The binder covered a face of the small ribosomal subunit protein bS6, from Bacteria candidate phyla, made of β-strands and adjoining loops. The strands presented a mixture of hydrophobic, aromatic and charged side chains, and one loop carried a tyrosine between nonpolar neighbours. The binder was a nanobody, numbered here sequentially along its chain, as was the target. All structures and changes in binding came from computation, not from measurement.

Target sequence: MLIIWPGGFMRSYENILILDPTIEEDAIEKELKEIENLIKKGGGEIISIDKWGKKKLAYPIKKNDTGYYFLLNLKLKPKAVGDIELKYKLNQNILRYSIIGKEEDAKL

Starting nanobody: EVQLVESGGGQVETGGSLRLSCQASGSILGFDLLAWFRQRPGKEREFVATITADEDSATYGSSVKGRFTISRDNAKSTVYLQMNSLKPEDTAVYYCYALGPDYTSWGQGTQVTVSS

Structure prediction before any mutation:
Amino acid sequence: MLIIWPGGFMRSYENILILDPTIEEDAIEKELKEIENLIKKGGGEIISIDKWGKKKLAYPIKKNDTGYYFLLNLKLKPKAVGDIELKYKLNQNILRYSIIGKEEDAKL
Amino acid sequence: EVQLVESGGGQVETGGSLRLSCQASGSILGFDLLAWFRQRPGKEREFVATITADEDSATYGSSVKGRFTISRDNAKSTVYLQMNSLKPEDTAVYYCYALGPDYTSWGQGTQVTVSS
């Protein structure tokens, strides 16, 4: 795959987050702000945050059967995705995450 | 890993209805979230609808709310998208998506074309 690398090129991503249901609502907002800062620090931009609310999980995580679900629409440099996923993996308040590119990687 | 295959796409007139199906090759009970996304011509892929392990817990994109209904049939390992009051702007490839603890799964898509 040949693409023009990322200094001026951003791609769009859907980022799904499931957060720990035991944290209080103001702690959720603080956590989301920290995630926004992480994304901006990587040179990214948050287009929107859709709050889907507290919903059931298919399997319990940390003995929780629910989680707070979010969809973030992001613009990121493709290189930043791995760094963000690593930070998500280390974040004890994030139970699940997914970052999916909206564009096919068929570009040269 | 569970494979997803969409079907039920096709051509329909403005105001019409279609029902999309997403058949999984195994149980869908292990996924936290099942969803439909779409990619309209010349546009980025966008969120359409999601349903979680609780079948009553669905969320919709603003452009489809009130017209589309997501549902699931766990016994048939199938996710549905009932699309009513279709508009030309709903013309897109529709993709099924599943998020679980170990992996995500993604269908190849089905084309929906709404003619004026």

The first variant, p.Phe31Thr in CDR1, was predicted to stabilize the complex and became the incumbent, the design against which new variants were compared. The starting nanobody had no reliable modelled orientation, whereas the variant docked with Thr31 just grazing target Ala58 and Tyr59. So light a contact explained little, and removing the bulky ring may have mattered more.

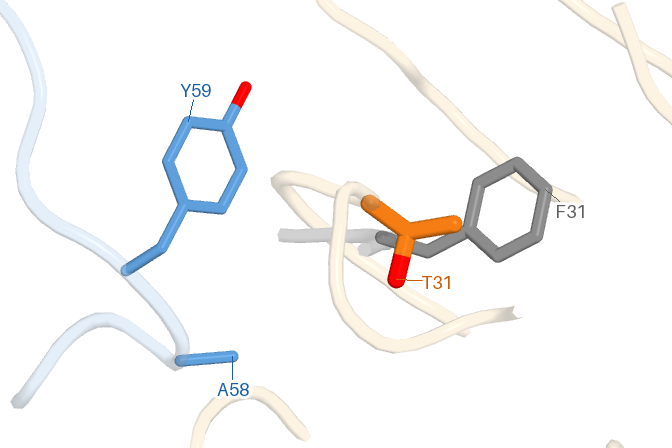
The site of p.Phe31Thr, with the old side chain in gray, the new one in orange and target Ala58 and Tyr59 in blue. Here and below, any dashes link polar atoms that lie close in one sampled model; the text counts only contacts that most of the models share.

In CDR3, p.Pro101Arg was inferior by the score. Proline had only brushed target Tyr59 and Arg96. Arginine packed on both and made a backbone hydrogen bond to Arg96, but brought two positive charges together. Binder Asp32 also lost its packing on Arg96 and its backbone bond to target Tyr69, which new hydrogen bonds elsewhere apparently did not offset.

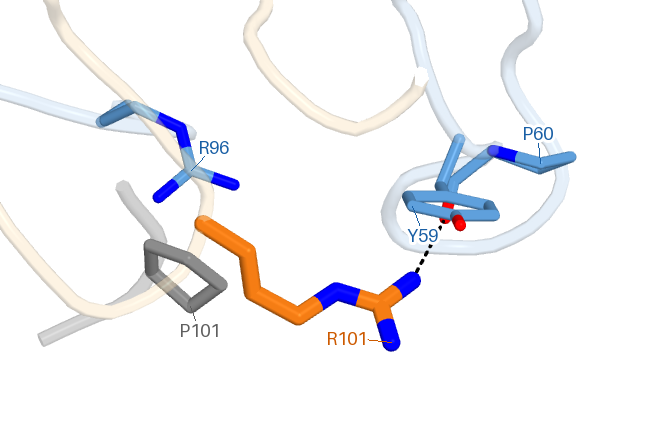
p.Pro101Arg beside target Tyr59, Pro60 and Arg96.

The double mutation p.Ala53Tyr/p.Pro101Phe was predicted to destabilize the complex severely. Ala53, in CDR2, had packed on target Lys56 and shared a backbone-to-backbone hydrogen bond with it. With both rings installed, no dependable docking remained. Crowding was plausible, but neither mutation could be singled out.

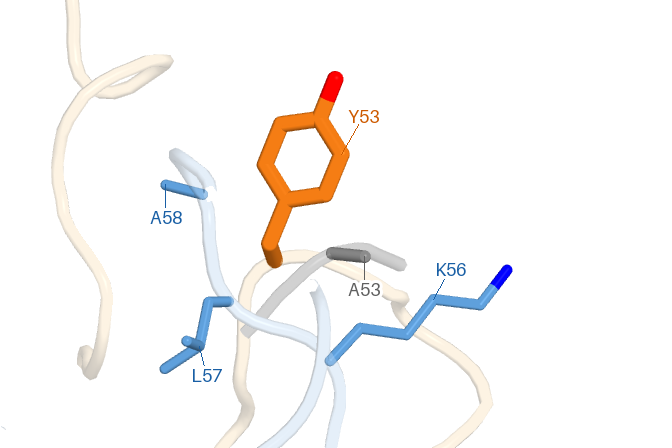
p.Ala53Tyr with target Lys56, Leu57 and Ala58.

The score placed p.Ala53Arg below the incumbent. Arginine spread over target Lys56, Leu57 and Ala58, but the backbone bond to Lys56 disappeared and like charges came close. A small, neutral residue seemed to suit this spot better.

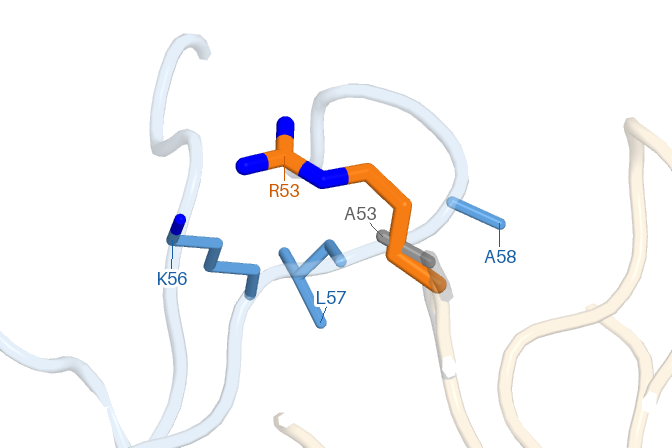
p.Ala53Arg next to target Lys56, Leu57 and Ala58.

With p.Asp32Leu in CDR1, the complex was predicted to be more stable, and the mutation was carried forward. Aspartate had formed a salt bridge with target Arg96 and a hydrogen bond to Tyr59. Leucine gave up both, but kept the packing on Tyr59, Ile61 and Arg96 and the backbone bond to Tyr69, and also reached Ile18. Binder Pro101 settled against Tyr59, while binder Ala53 lost its backbone bond. In such nonpolar surroundings, stripping water from a carboxylate probably cost more than its polar partners repaid.

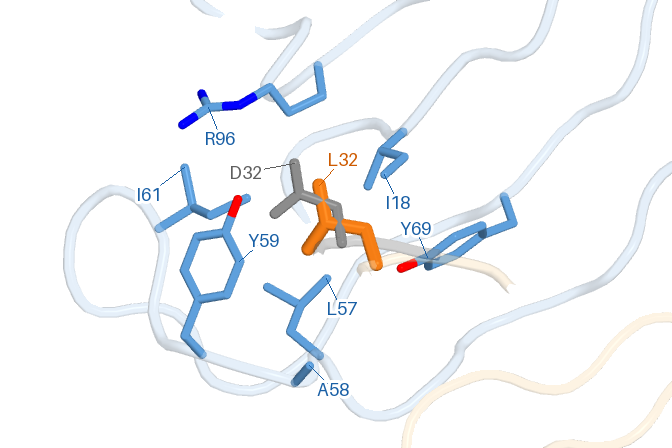
p.Asp32Leu among target Ile18, Leu57, Ala58, Tyr59, Ile61, Tyr69 and Arg96.

The pair p.Leu32Trp/p.Pro101Met proved inferior by the score. Tryptophan retained leucine's contacts, added packing on target Leu57 and formed a hydrogen bond to Tyr59. Methionine packed on Tyr59 and made backbone bonds to it and to Arg96. These gains did not explain the outcome, and the cost could have come from either mutation.

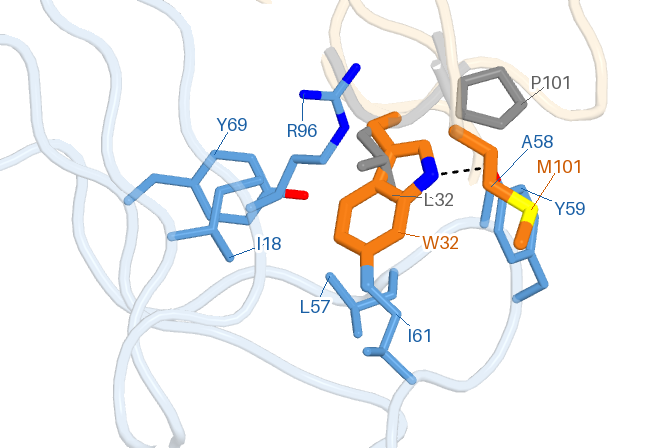
p.Leu32Trp/p.Pro101Met with target Ile18, Leu57, Ala58, Tyr59, Ile61, Tyr69 and Arg96.

Introduced into the Leu32 design, p.Pro101Arg was predicted to stabilize the complex and gave the new incumbent. Arginine packed on target Tyr59 as proline had, this time without the close approach of like charges at Arg96. Its flat guanidinium group can lie well against an aromatic ring, although the contacts did not establish this as the cause. The same mutation had scored worse alongside Asp32, so its value depended on the residue at binder position 32.

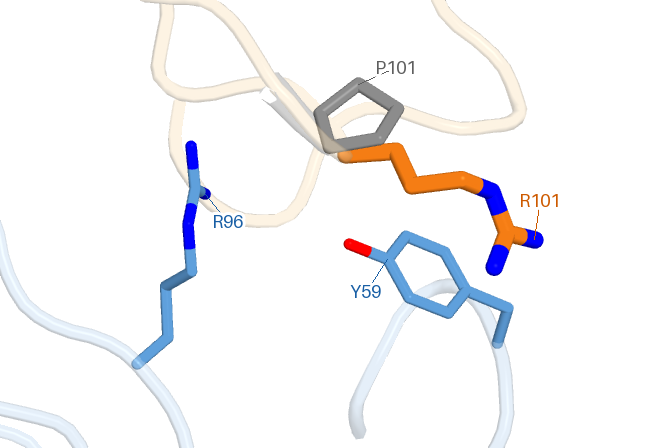
p.Pro101Arg with target Tyr59 and Arg96.

The CDR2 mutation p.Ala58Asp left predicted stability essentially unchanged and was not retained. Both side chains only skimmed target Lys55, and the added negative charge formed no salt bridge.

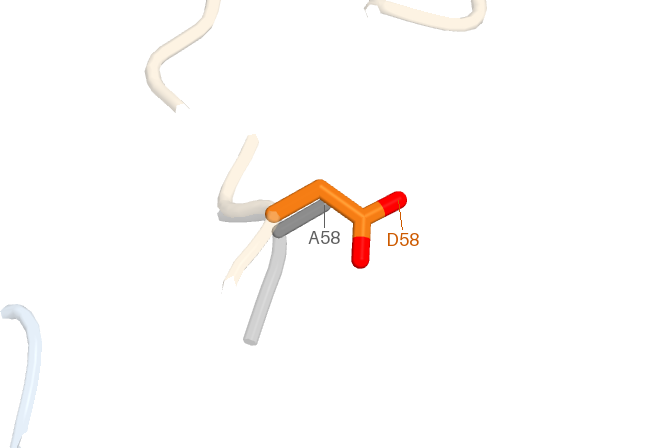
The site of p.Ala58Asp, with no target residue near enough to be drawn.

By the score, p.Arg101Tyr was far inferior. Tyrosine packed on target Arg96 as well as Tyr59 and made backbone bonds to both. Meanwhile binder Leu32 lost contact with target Leu57, and binder Ala53 shifted from target Ala58 to Lys56. A backbone bond to Arg96 had also accompanied methionine and the first arginine here, both in inferior variants, so it may have marked a less favorable seating of CDR3.

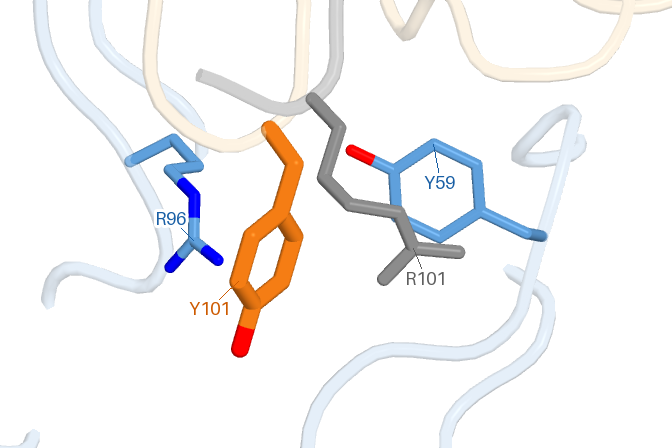
p.Arg101Tyr against target Tyr59 and Arg96.

Together, p.Thr50Val/p.Leu99Phe were superior by the score, and both entered the incumbent. In CDR2, valine packed on target Trp52 as threonine had, with a methyl group in place of the hydroxyl. In CDR3, leucine had packed only on target Arg96, whereas phenylalanine also covered Ile16, Tyr97 and Ser98. Binder Leu32 and Leu33 lost some peripheral packing. Both mutations plausibly improved the nonpolar fit to the strands, but their shares could not be separated.

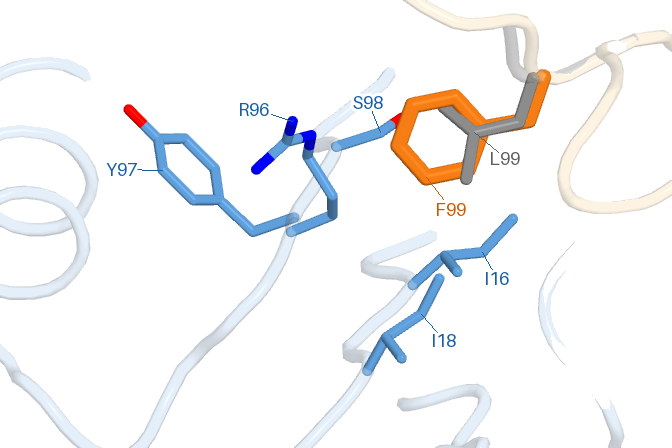
p.Leu99Phe over target Ile16, Ile18, Arg96, Tyr97 and Ser98.

Predicted stability fell with p.Leu29Tyr/p.Glu55Asp. Leu29, in CDR1, had lightly touched target Ala58, while tyrosine made no lasting contact. Neither acid at CDR2 position 55 engaged the target. Nearby, binder Thr52 and Ala53 gained contacts with target Lys56, while packing on target Ala58 and Lys55 was lost, which suggested an indirect effect through loop position.

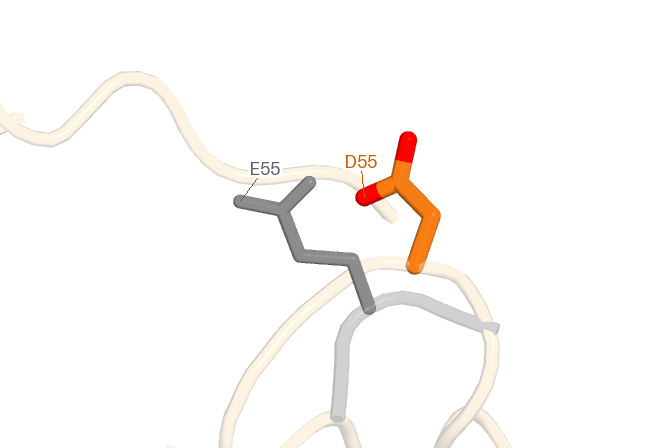
The site of p.Glu55Asp, with no target residue within drawing range.

The variant p.Asp54Ala, in CDR2, scored level with the incumbent and was set aside. Aspartate had scarcely met target Lys56, and alanine made no steady contact, so the charge had apparently contributed little.

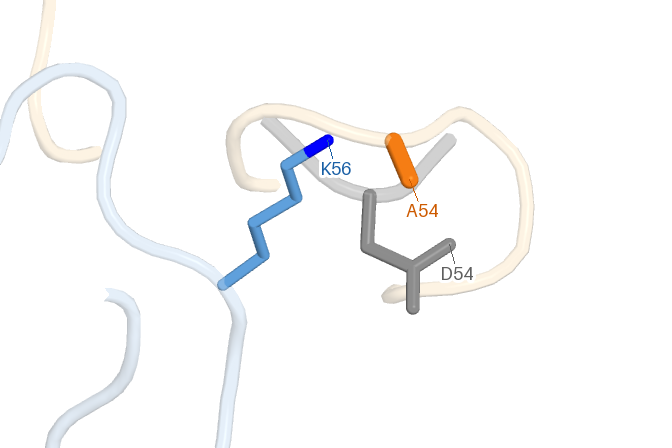
p.Asp54Ala near target Lys56.

For p.Gly30Ser in CDR1, no appreciable change in stability was predicted, and glycine stayed. Serine, like glycine, sat at the rim and merely grazed target Ala58 and Tyr59.

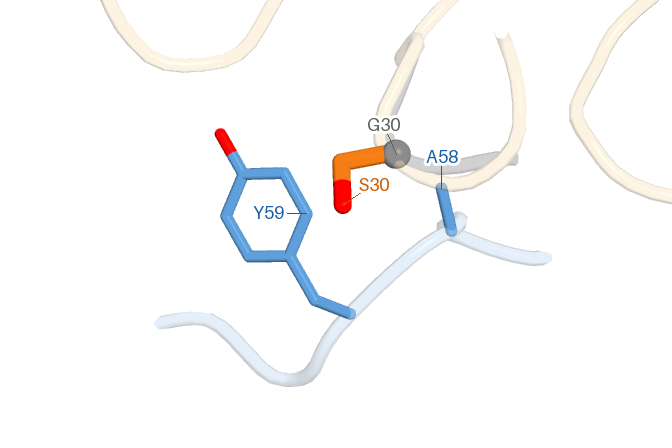
p.Gly30Ser beside target Ala58 and Tyr59.

The CDR3 mutation p.Tyr97His was predicted to destabilize the complex. The binder's tyrosine had packed on target Ile16, but the smaller, more polar histidine only brushed Ile16 and Ile100. Binder Arg45 also lost its packing on target Lys102. The larger ring probably covered this hydrophobic patch more effectively.

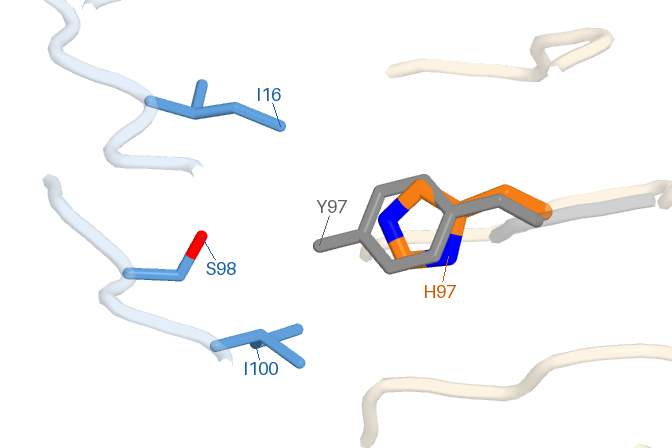
p.Tyr97His with target Ile16, Ser98 and Ile100.

Further along CDR3, p.Thr104Ser was neutral by the score and was not adopted. Both residues made only glancing contact with target Ser98 and Ile100. Binder Trp106 lost its packing on Ile100 without an evident penalty.

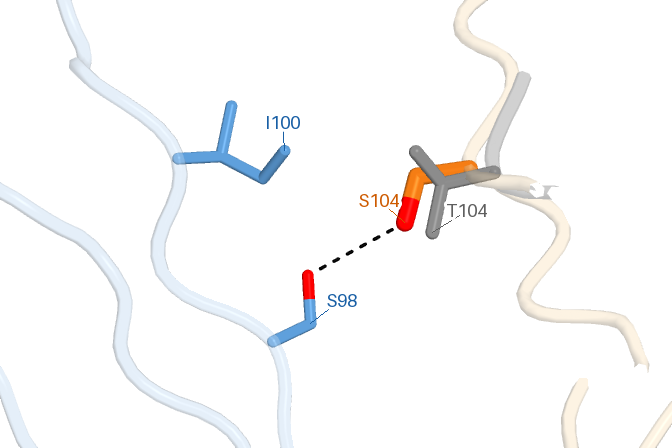
p.Thr104Ser near target Ser98 and Ile100.

In CDR2, p.Ser57Asp was predicted neither to stabilize nor to destabilize the complex, so serine remained. Serine had packed on target Lys55 and hydrogen-bonded to it through both side chain and backbone. Aspartate kept the packing and replaced the hydrogen bonds with a salt bridge, apparently an even exchange.

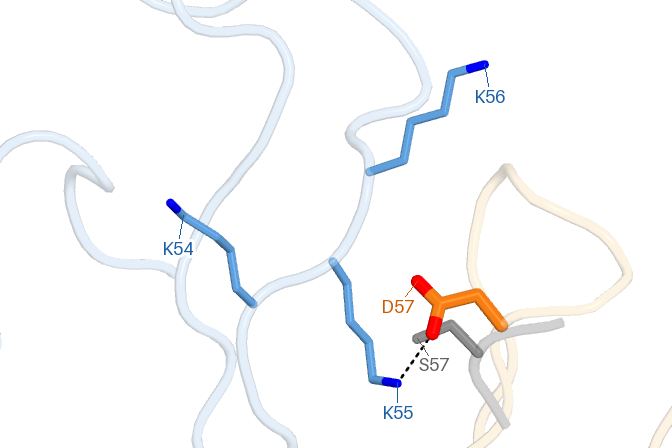
p.Ser57Asp with target Lys54, Lys55 and Lys56.

The reversion p.Leu32Asp was predicted to destabilize the complex greatly. Aspartate regained the salt bridge to target Arg96 and bonded to the backbone of target Ala58. However, it lost leucine's packing on Ile18, Tyr59 and Arg96, along with the backbone bond to Tyr69. This reinforced the inference that the pocket rewarded nonpolar filling over charge pairing.

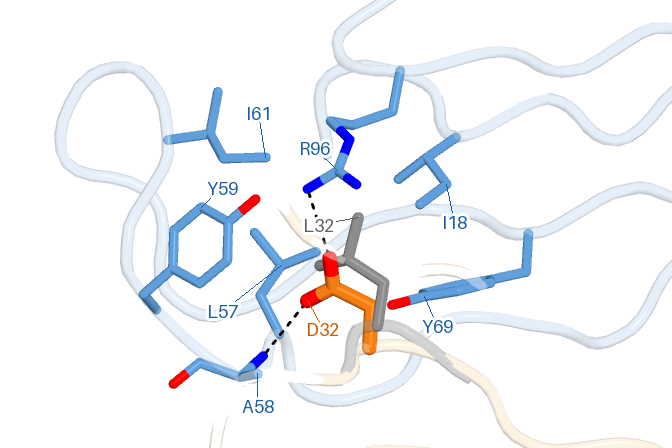
p.Leu32Asp among target Ile18, Leu57, Ala58, Tyr59, Ile61, Tyr69 and Arg96.

The combination p.Gly30Ser/p.Glu55Asp was on a par with the incumbent by the score and was not kept. Ser30 again skimmed target Ala58 and Tyr59, and binder Asp55 stayed clear of the target. Since Asp55 was tolerated here, tyrosine became the likelier source of the earlier loss with p.Leu29Tyr/p.Glu55Asp.

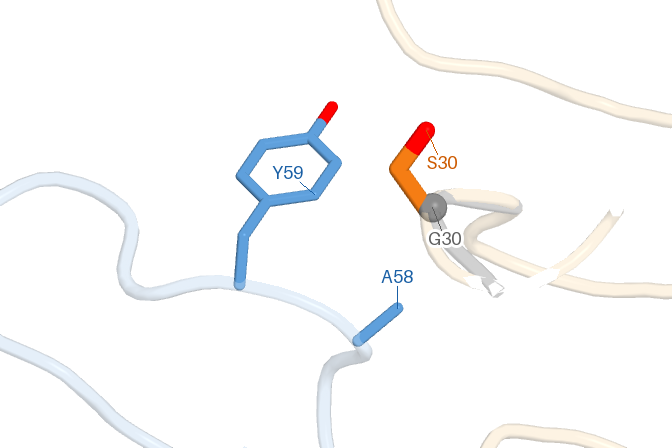
p.Gly30Ser next to target Ala58 and Tyr59.

The best design overall carried p.Phe31Thr/p.Asp32Leu/p.Thr50Val/p.Leu99Phe/p.Pro101Arg. It was far superior to the start by the score, and its interface was modelled with confidence.

Final nanobody: EVQLVESGGGQVETGGSLRLSCQASGSILGTLLLAWFRQRPGKEREFVAVITADEDSATYGSSVKGRFTISRDNAKSTVYLQMNSLKPEDTAVYYCYAFGRDYTSWGQGTQVTVSS

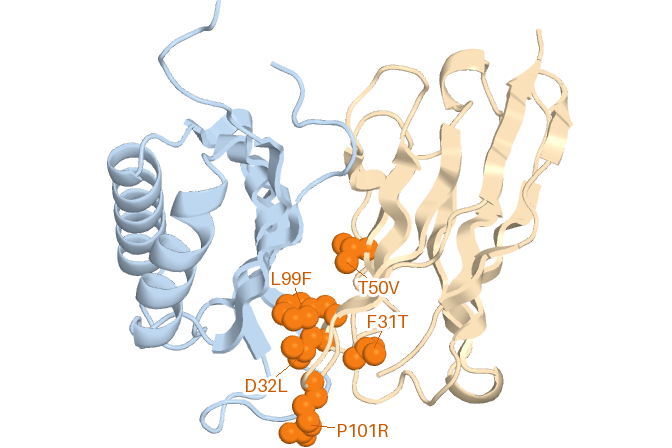
The whole final complex, with the target in pale blue, the binder in pale orange and the side chains that differ from the start as orange spheres.

For this target, the predictions favored a nonpolar core with polar contacts around it. Binder position 32 called for an aliphatic residue such as leucine against target Ile18, Tyr59 and Arg96, with its backbone bonded to Tyr69. Target Ile16 was covered by binder Leu33, Tyr97 and Phe99, and target Trp52 by binder Phe47, Val50 and Thr59, although Val50 and Phe99 were tested only together. Small, neutral residues were preferred at binder positions 31 and 53, and arginine at 101 against target Tyr59, provided Leu32 was present. Around this core, binder Ser57 and Thr59 hydrogen-bonded to target Lys55. Among framework residues, which were never varied, Glu44 paired with target Lys75 and Lys102, and Arg45 with target Glu14.

The predictions disfavored aspartate at binder position 32, histidine at 97, tyrosine at 101 and, less certainly, tyrosine at 29, as well as positive charge pressed against target Lys56 or Arg96. The mutations tried at binder positions 30, 54, 55, 57, 58 and 104 offered no predicted gain, and extra contacts alone were a poor guide to a better design.